Interviewer: The target is a bacterial acyl-CoA-binding protein: MSDIQAAFEQAAKDVQSLSDRPDNDTLLRLYALYKQGSEGDVNGPKPGFFDFVGTAKYEAWEKIKGTDQTEAKKKYVDLVKKLRG

The starting binder is a nanobody, numbered sequentially along its chain rather than by an antibody scheme: QVQLQESGGGLVQAGDSLRLSCAASGRTSSIDIEGWFRQAPGKEREFVAGIRIADGYTHYADFVKGRFTISRDNVKNTVYLQMNSLKPEDTAVYYCAAVVAFKRGLGLVQEIYWGQGTQVTVSS

Computed backbone of the complex, before any changes:
Amino acid sequence: MSDIQAAFEQAAKDVQSLSDRPDNDTLLRLYALYKQGSEGDVNGPKPGFFDFVGTAKYEAWEKIKGTDQTEAKKKYVDLVKKLRG
Amino acid sequence: QVQLQESGGGLVQAGDSLRLSCAASGRTSSIDIEGWFRQAPGKEREFVAGIRIADGYTHYADFVKGRFTISRDNVKNTVYLQMNSLKPEDTAVYYCAAVVAFKRGLGLVQEIYWGQGTQVTVSS
């Protein structure tokens, strides 16, 4: 397991213990970076109009399409570190 | 808690216009999306039109073909569906719907609230 993969997996555990819940934009950025790091570029059908949460998640992930998976993992780790203080 | 009350339905002739209204009450500041669905007898409820509250983005089902327009009065918390060039196949119960998103843990979830429906009947 690479050093960045280990850090990425640890960050995903650490984020669950945040004392303050992030705002919605930050939650969407966490989701997008996690998906980009884990799966690469956005894929699958876009959710229907009345699936507001699903659409917001899809659009957040789509916005970072093309980001290298290792880079997305690093950004995810950095964001979780920032949120932990 | 959001309550929705539709009004404006009725019996009209093909080619006529109707305007449906949906008044929202309760925690209306938390509504993220509003819109309209319809259900004809023996058919599944289908999406008609929707509006995203934050930016006013609108979306329409393909069968609308420019005949219907959704709009919202943010002061009155009321959404409208202007229906022009009505056809017999537009006959249905029209339902107002609202989506509220909220946090649950580190995720976002949503609930959908529905009105009671208003009958639109278009005779040839």

How does it sit on the target?

Designer: It gathers around a target loop carrying Phe49 and Phe50, and the neighboring Phe52. Binder Ile33 touches all three rings, with support from nearby CDR and framework residues. In CDR3, Gln110 hydrogen-bonds to the backbone of this stretch, while Lys103, Leu106 and Leu108 reach a second patch around target Leu27. All structures and binding effects here are computed, and none has been checked by experiment.

Interviewer: What happens in the first trial, Y57F/V99L?

Designer: It ranks worse than the starting design, which remains the parent. Binder Tyr57 normally rests against target Phe49, and binder Val99 against target Phe50. The variant has no reliable placement, so I cannot separate losing the hydroxyl from enlarging the valine.

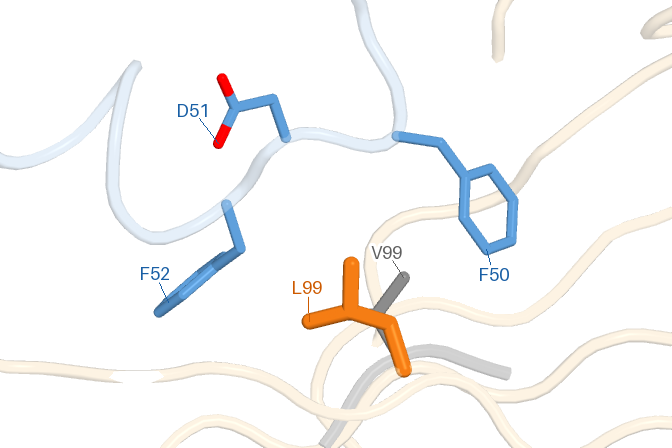
V99L beside target Phe50, Asp51 and Phe52, with the old side chain gray, the new one orange and target residues blue. Dashes in these pictures mark polar contacts in a single prediction; the description keeps to bonds found in a majority of the models.

Interviewer: What about K103L/L106G in CDR3?

Designer: That pair is predicted to weaken binding. The parent's lysine hydrogen-bonds to the backbone of target Pro22, and its leucine meets target Val15, Gln16 and Leu27. Removing a hydrogen-bond donor and a hydrophobic side chain could loosen this patch, though the variant's position is uncertain.

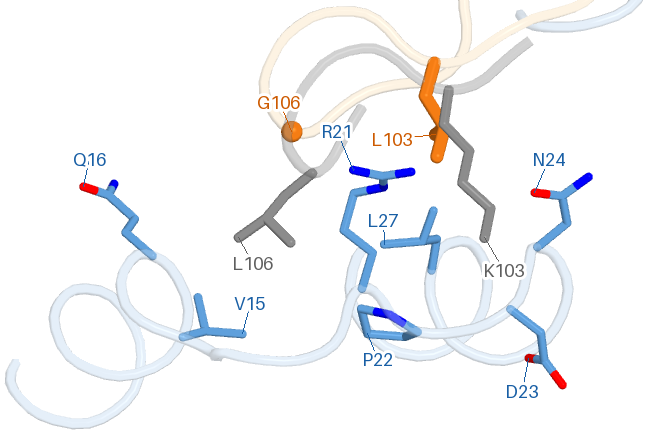
K103L/L106G laid onto the parent's pose, near target Val15, Gln16, Pro22 and Leu27.

Interviewer: And G50F/Y57P in CDR2?

Designer: It ranks far worse, and the model cannot settle on a binding arrangement. Binder Gly50 only grazes target Phe49 and Phe50, so a ring there might crowd them. Proline, meanwhile, removes the tyrosine that lies against target Phe49 and restricts the backbone.

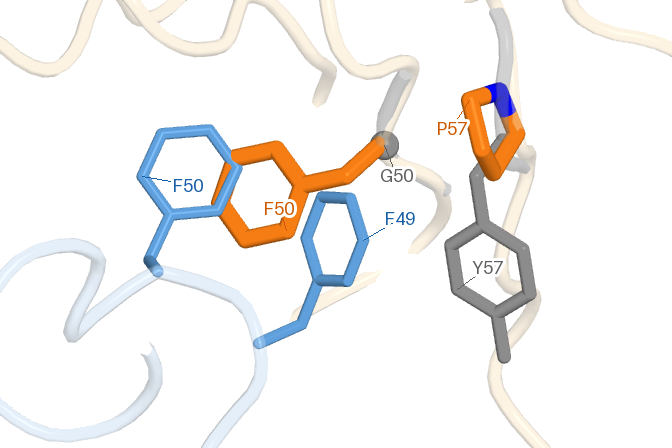
G50F/Y57P laid onto the parent's pose, with target Phe49 and Phe50.

Interviewer: How does K103R/L108F compare?

Designer: It is expected to enhance affinity and becomes the parent. Arginine keeps the hydrogen bond to the backbone of target Pro22, although it still sits near the like charge of target Arg21. Phenylalanine retains the leucine's contacts with target Leu27, Leu28 and Val53. Both larger side chains now reach target Asn24, so broader coverage may explain the gain. Binder Gln110 also trades its bond to the target Phe50 backbone for one to Asp51.

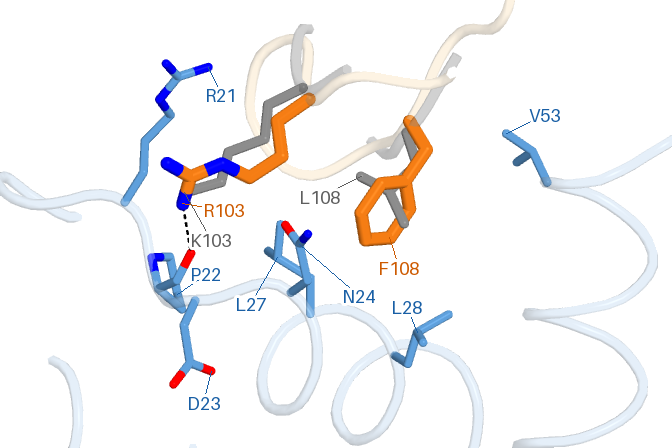
K103R/L108F with target Arg21, Pro22, Asn24, Leu27, Leu28 and Val53.

Interviewer: What does G50F/F108N do to that parent?

Designer: Binding is predicted to weaken sharply, and no dependable pose emerges. A small, polar asparagine seems a poor replacement for a ring lying against the target's leucines and valine, but the added bulk at binder position 50 could also be responsible.

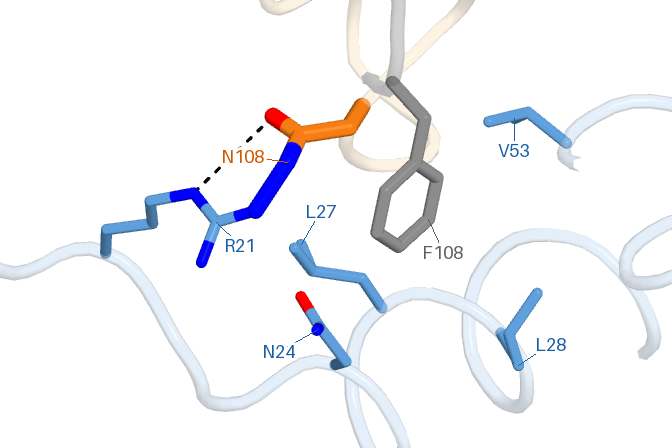
F108N with target Asn24, Leu27, Leu28 and Val53.

Interviewer: How about D32N/V109Y?

Designer: This ranks better and is carried forward, though the contacts do little to explain why. In CDR1, the neutral Asn32 touches target Phe52 as the aspartate does, and binder Tyr109 only brushes target Val53, like the valine. Elsewhere, binder Gln110 switches back from target Asp51 to the Phe50 backbone, and binder Leu106 loses target Gln16.

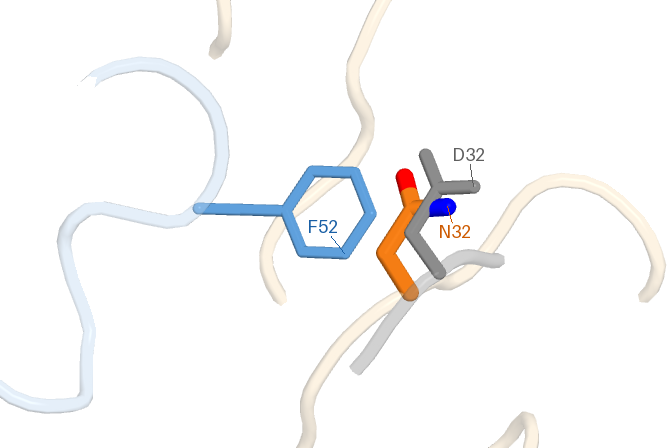
D32N beside target Phe52.

Interviewer: What does I112M do by itself?

Designer: It is predicted to strengthen binding, so it joins the parent. The isoleucine at this CDR3 position makes no consistent contact, whereas methionine reaches target Phe50. Its longer, flexible side chain probably helps enclose that ring, and sulfur generally sits well against aromatic groups.

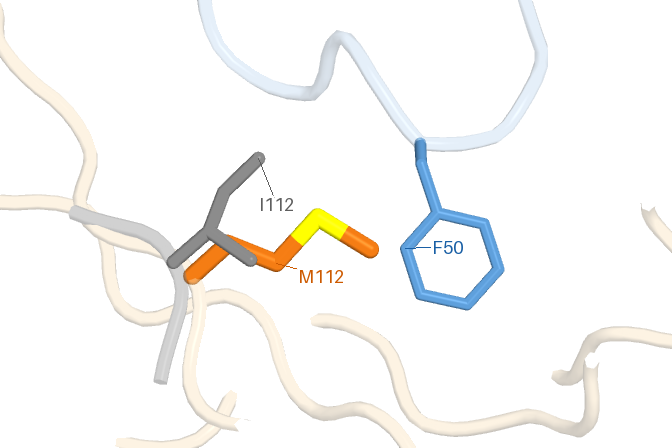
I112M beside target Phe50.

Interviewer: And V99I/Q110F?

Designer: The expected affinity falls steeply, with no trustworthy placement. The parent's Gln110 hydrogen-bonds to the backbone of target Phe50, Phe52 and Val53, which a phenylalanine side chain cannot do. That is a plausible cause, but the isoleucine also adds bulk beside target Phe50.

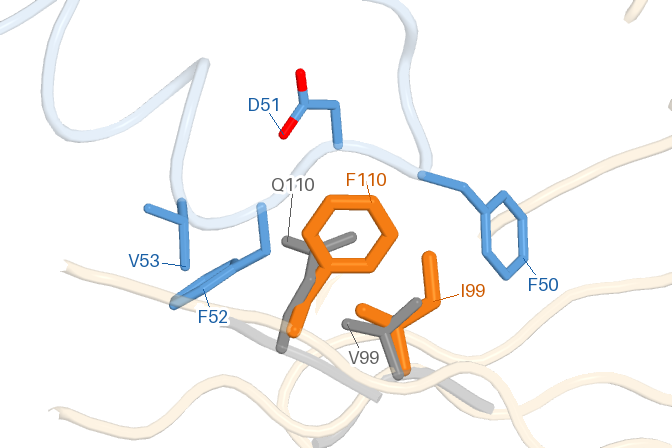
V99I/Q110F laid onto the parent's pose, with target Phe50, Asp51, Phe52 and Val53.

Interviewer: Where does R103H/L106Y rank?

Designer: Far worse than the parent. Histidine hydrogen-bonds to target Arg21 and Asn24 but lacks arginine's bond to the Pro22 backbone. Tyrosine leaves target Leu27 for Gln16, Leu18 and Pro22, bonding to the Leu18 backbone. Binder Phe108 also loses target Asn24 and Leu27. I infer that the new polar contacts do not make up for the poorer coverage of that leucine.

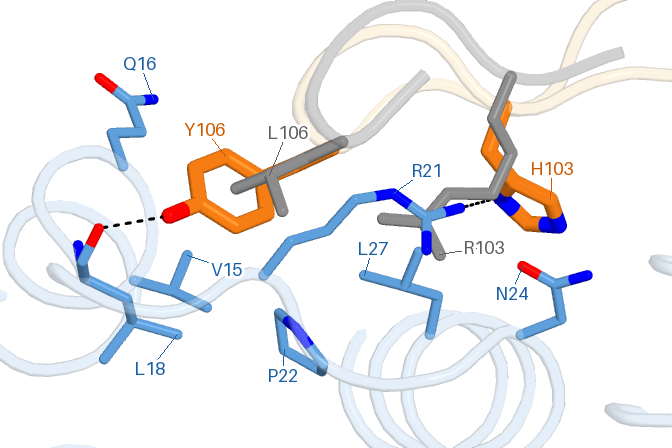
R103H/L106Y with target Gln16, Leu18, Arg21, Pro22, Asn24 and Leu27.

Interviewer: What is the outcome for I33A/F108Y?

Designer: It is expected to reduce affinity greatly. In CDR1, alanine keeps target Phe49 but is too short to reach Phe50 and Phe52. Tyrosine at binder position 108 holds target Leu27 and Val53 while losing Asn24 and Leu28. Binder Val99 picks up target Phe52, and binder Leu106 regains target Gln16, but apparently neither compensates. Either substitution could account for the drop.

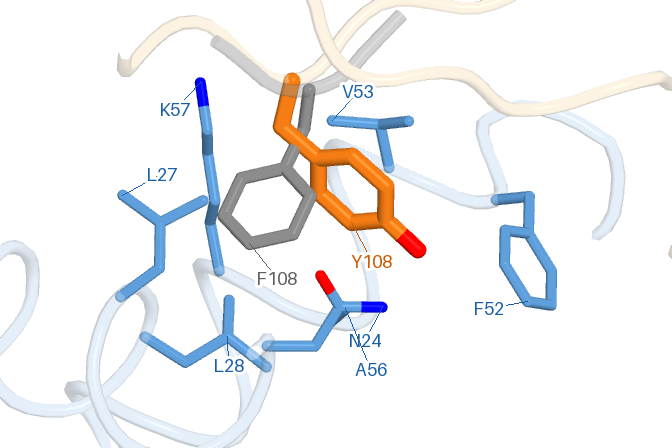
F108Y with target Asn24, Leu27, Leu28 and Val53.

Interviewer: And L106Y/F108L?

Designer: That also ranks far worse. The tyrosine touches only target Gln16, and the leucine keeps target Leu28 and Val53 but not Asn24 or Leu27. Neither position now covers target Leu27, which may be the main cost. Binder Arg103 loses its hydrogen bond to target Asn24 too.

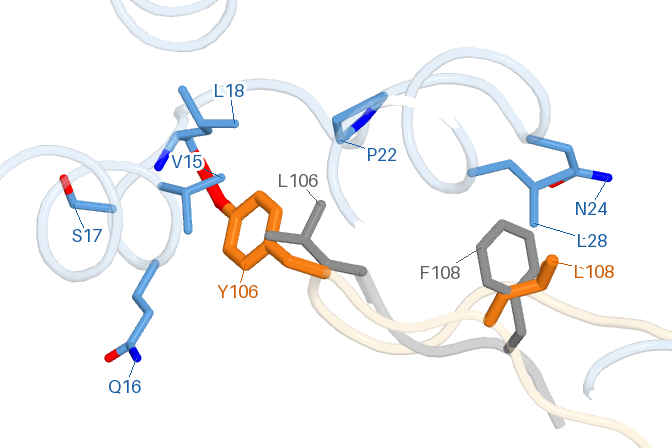
L106Y/F108L with target Gln16, Asn24 and Leu28.

Interviewer: What follows from G35D/A97G?

Designer: Much weaker predicted binding, with the complex left poorly defined. In the parent, binder Gly35 skims target Phe50 and binder Ala97 lies against it. Aspartate would put a charge beside that nonpolar ring, while glycine removes a supporting methyl group. Either could spoil the fit.

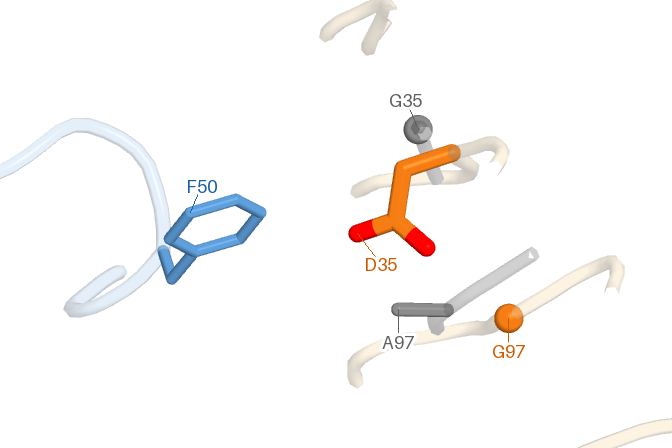
G35D/A97G near target Phe50.

Interviewer: How does L106I/G107T fare?

Designer: It ranks better and becomes the parent. Where the leucine touches only target Leu27, isoleucine also meets Val15, Gln16, Leu18 and Ser19. Binder Arg103 gains a hydrogen bond to the target Ser19 backbone. The threonine, like the glycine, has no lasting target contact, but it could shape the loop, so the credit belongs to the pair.

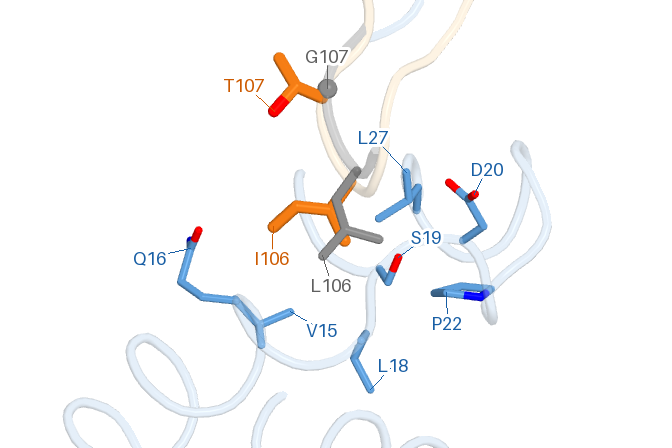
L106I/G107T with target Val15, Gln16, Leu18, Ser19 and Leu27.

Interviewer: What about I33Y/G50L?

Designer: A large loss of affinity is expected, and the model finds no convincing way to seat it. Binder Ile33 already touches target Phe49, Phe50 and Phe52, and binder Gly50 borders the first two. Enlarging both may leave too little room for those rings.

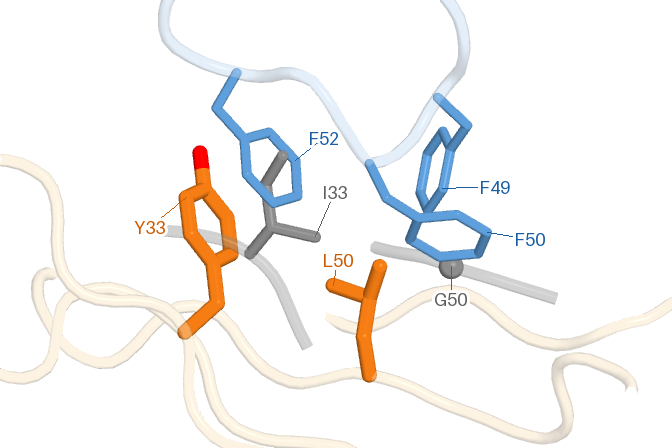
I33Y/G50L with target Phe49, Phe50 and Phe52.

Interviewer: And G50F alone?

Designer: It is predicted to weaken binding. The new ring makes fuller contact with target Phe49 and Phe50 than glycine does, but binder Ile33 and Tyr57 both lose target Phe49. It seems to displace existing contacts, which suggests that the space glycine leaves is useful.

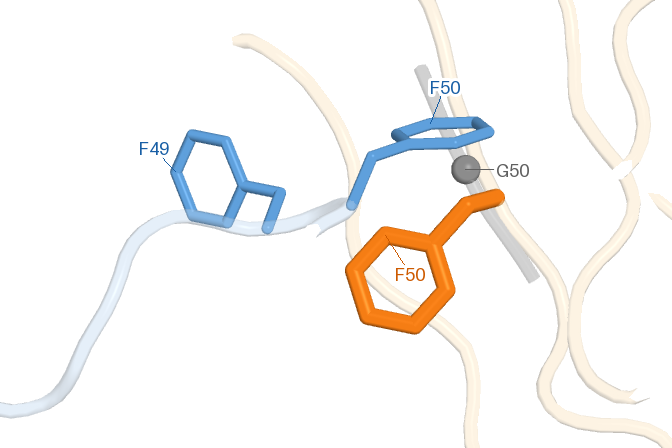
G50F beside target Phe49 and Phe50.

Interviewer: How does R103P/F108L come out?

Designer: It ranks far worse. Proline touches only target Arg21, giving up arginine's contact with Leu27 and its hydrogen bonds to Asn24 and the Ser19 and Pro22 backbone. The parent's backbone bond from binder Gly105 to target Asp20 disappears, and binder Ile106 loses target Ser19. Here the leucine keeps the phenylalanine's partners, so suspicion falls on the proline, although a smaller side chain can cover the same residues less well.

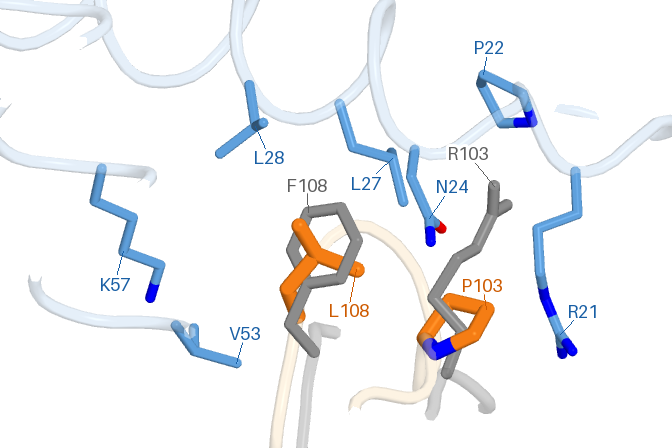
R103P/F108L with target Arg21, Pro22, Asn24, Leu27, Leu28 and Val53.

Interviewer: What does F108I do on its own?

Designer: It is expected to reduce affinity substantially. Isoleucine still touches target Leu27 and Val53 but misses Asn24 and Leu28. Since nothing else is substituted, hydrophobicity alone appears insufficient at this position, and the ring's reach and shape probably matter.

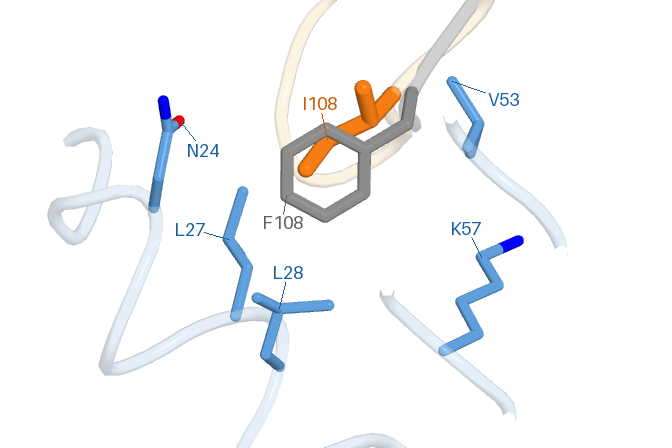
F108I with target Asn24, Leu27, Leu28 and Val53.

Interviewer: And A97D/R103H?

Designer: Predicted binding is far weaker. Aspartate still touches target Phe50, but brings a charge to a nonpolar site. Histidine contacts target Arg21 and Leu27 without any of arginine's hydrogen bonds. Binder Phe108 gains target Lys57, but binder Phe47, Gly105 and Ile106 lose their links to target Phe49, Asp20 and Ser19, respectively. Both patches are disturbed, so I cannot single out one substitution.

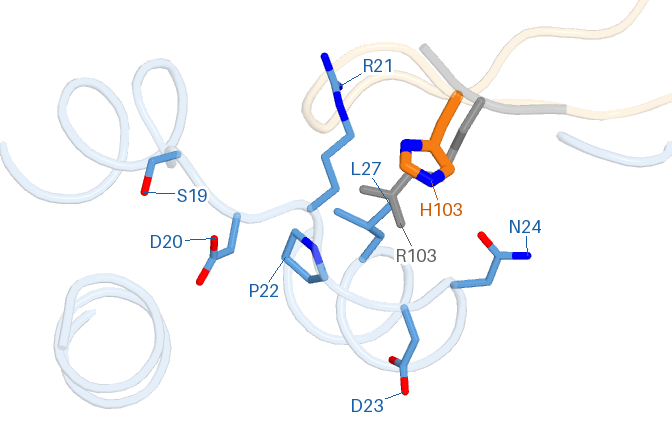
R103H with target Ser19, Asp20, Arg21, Pro22, Asn24 and Leu27.

Interviewer: Which design is best overall?

Designer: The one carrying D32N/K103R/L106I/G107T/L108F/V109Y/I112M. It ranks far better than the start, and its interface is predicted with confidence.

Its sequence is: QVQLQESGGGLVQAGDSLRLSCAASGRTSSINIEGWFRQAPGKEREFVAGIRIADGYTHYADFVKGRFTISRDNVKNTVYLQMNSLKPEDTAVYYCAAVVAFRRGITFYQEMYWGQGTQVTVSS

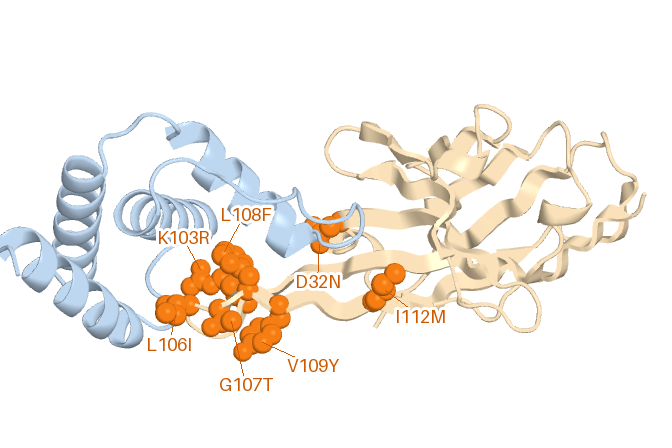
The whole final complex, with the target pale blue, the binder pale orange and side chains that differ from the start as orange spheres.

Interviewer: What does this target want from a binder?

Designer: The predictions favor a roomy, largely nonpolar cradle for target Phe49, Phe50 and Phe52. Binder Ile33, Phe37, Phe47, Tyr57, Ala97 and Val99 supply much of it, with glycine leaving space at position 50 and methionine reaching in from 112. Beside them, Gln110 provides an amide for the target's backbone.

At the patch around target Leu27, they favor a long hydrogen-bond donor, arginine, at binder position 103, isoleucine at 106 alongside threonine at 107, and phenylalanine at 108. Binder Asn32 and Tyr109 are favored as a pair, for unclear reasons.

The clearest things to avoid are a bulky ring at binder position 50 and isoleucine in place of the ring at 108, since each ranks worse on its own. Paired substitutions also argue, less directly, against charge near target Phe50, resizing binder Ile33, tyrosine at 106, and giving up the hydrogen bonds of binder Arg103 or Gln110. Throughout, a new contact is a poor bargain in these predictions if it displaces those already holding the target's phenylalanines and Leu27.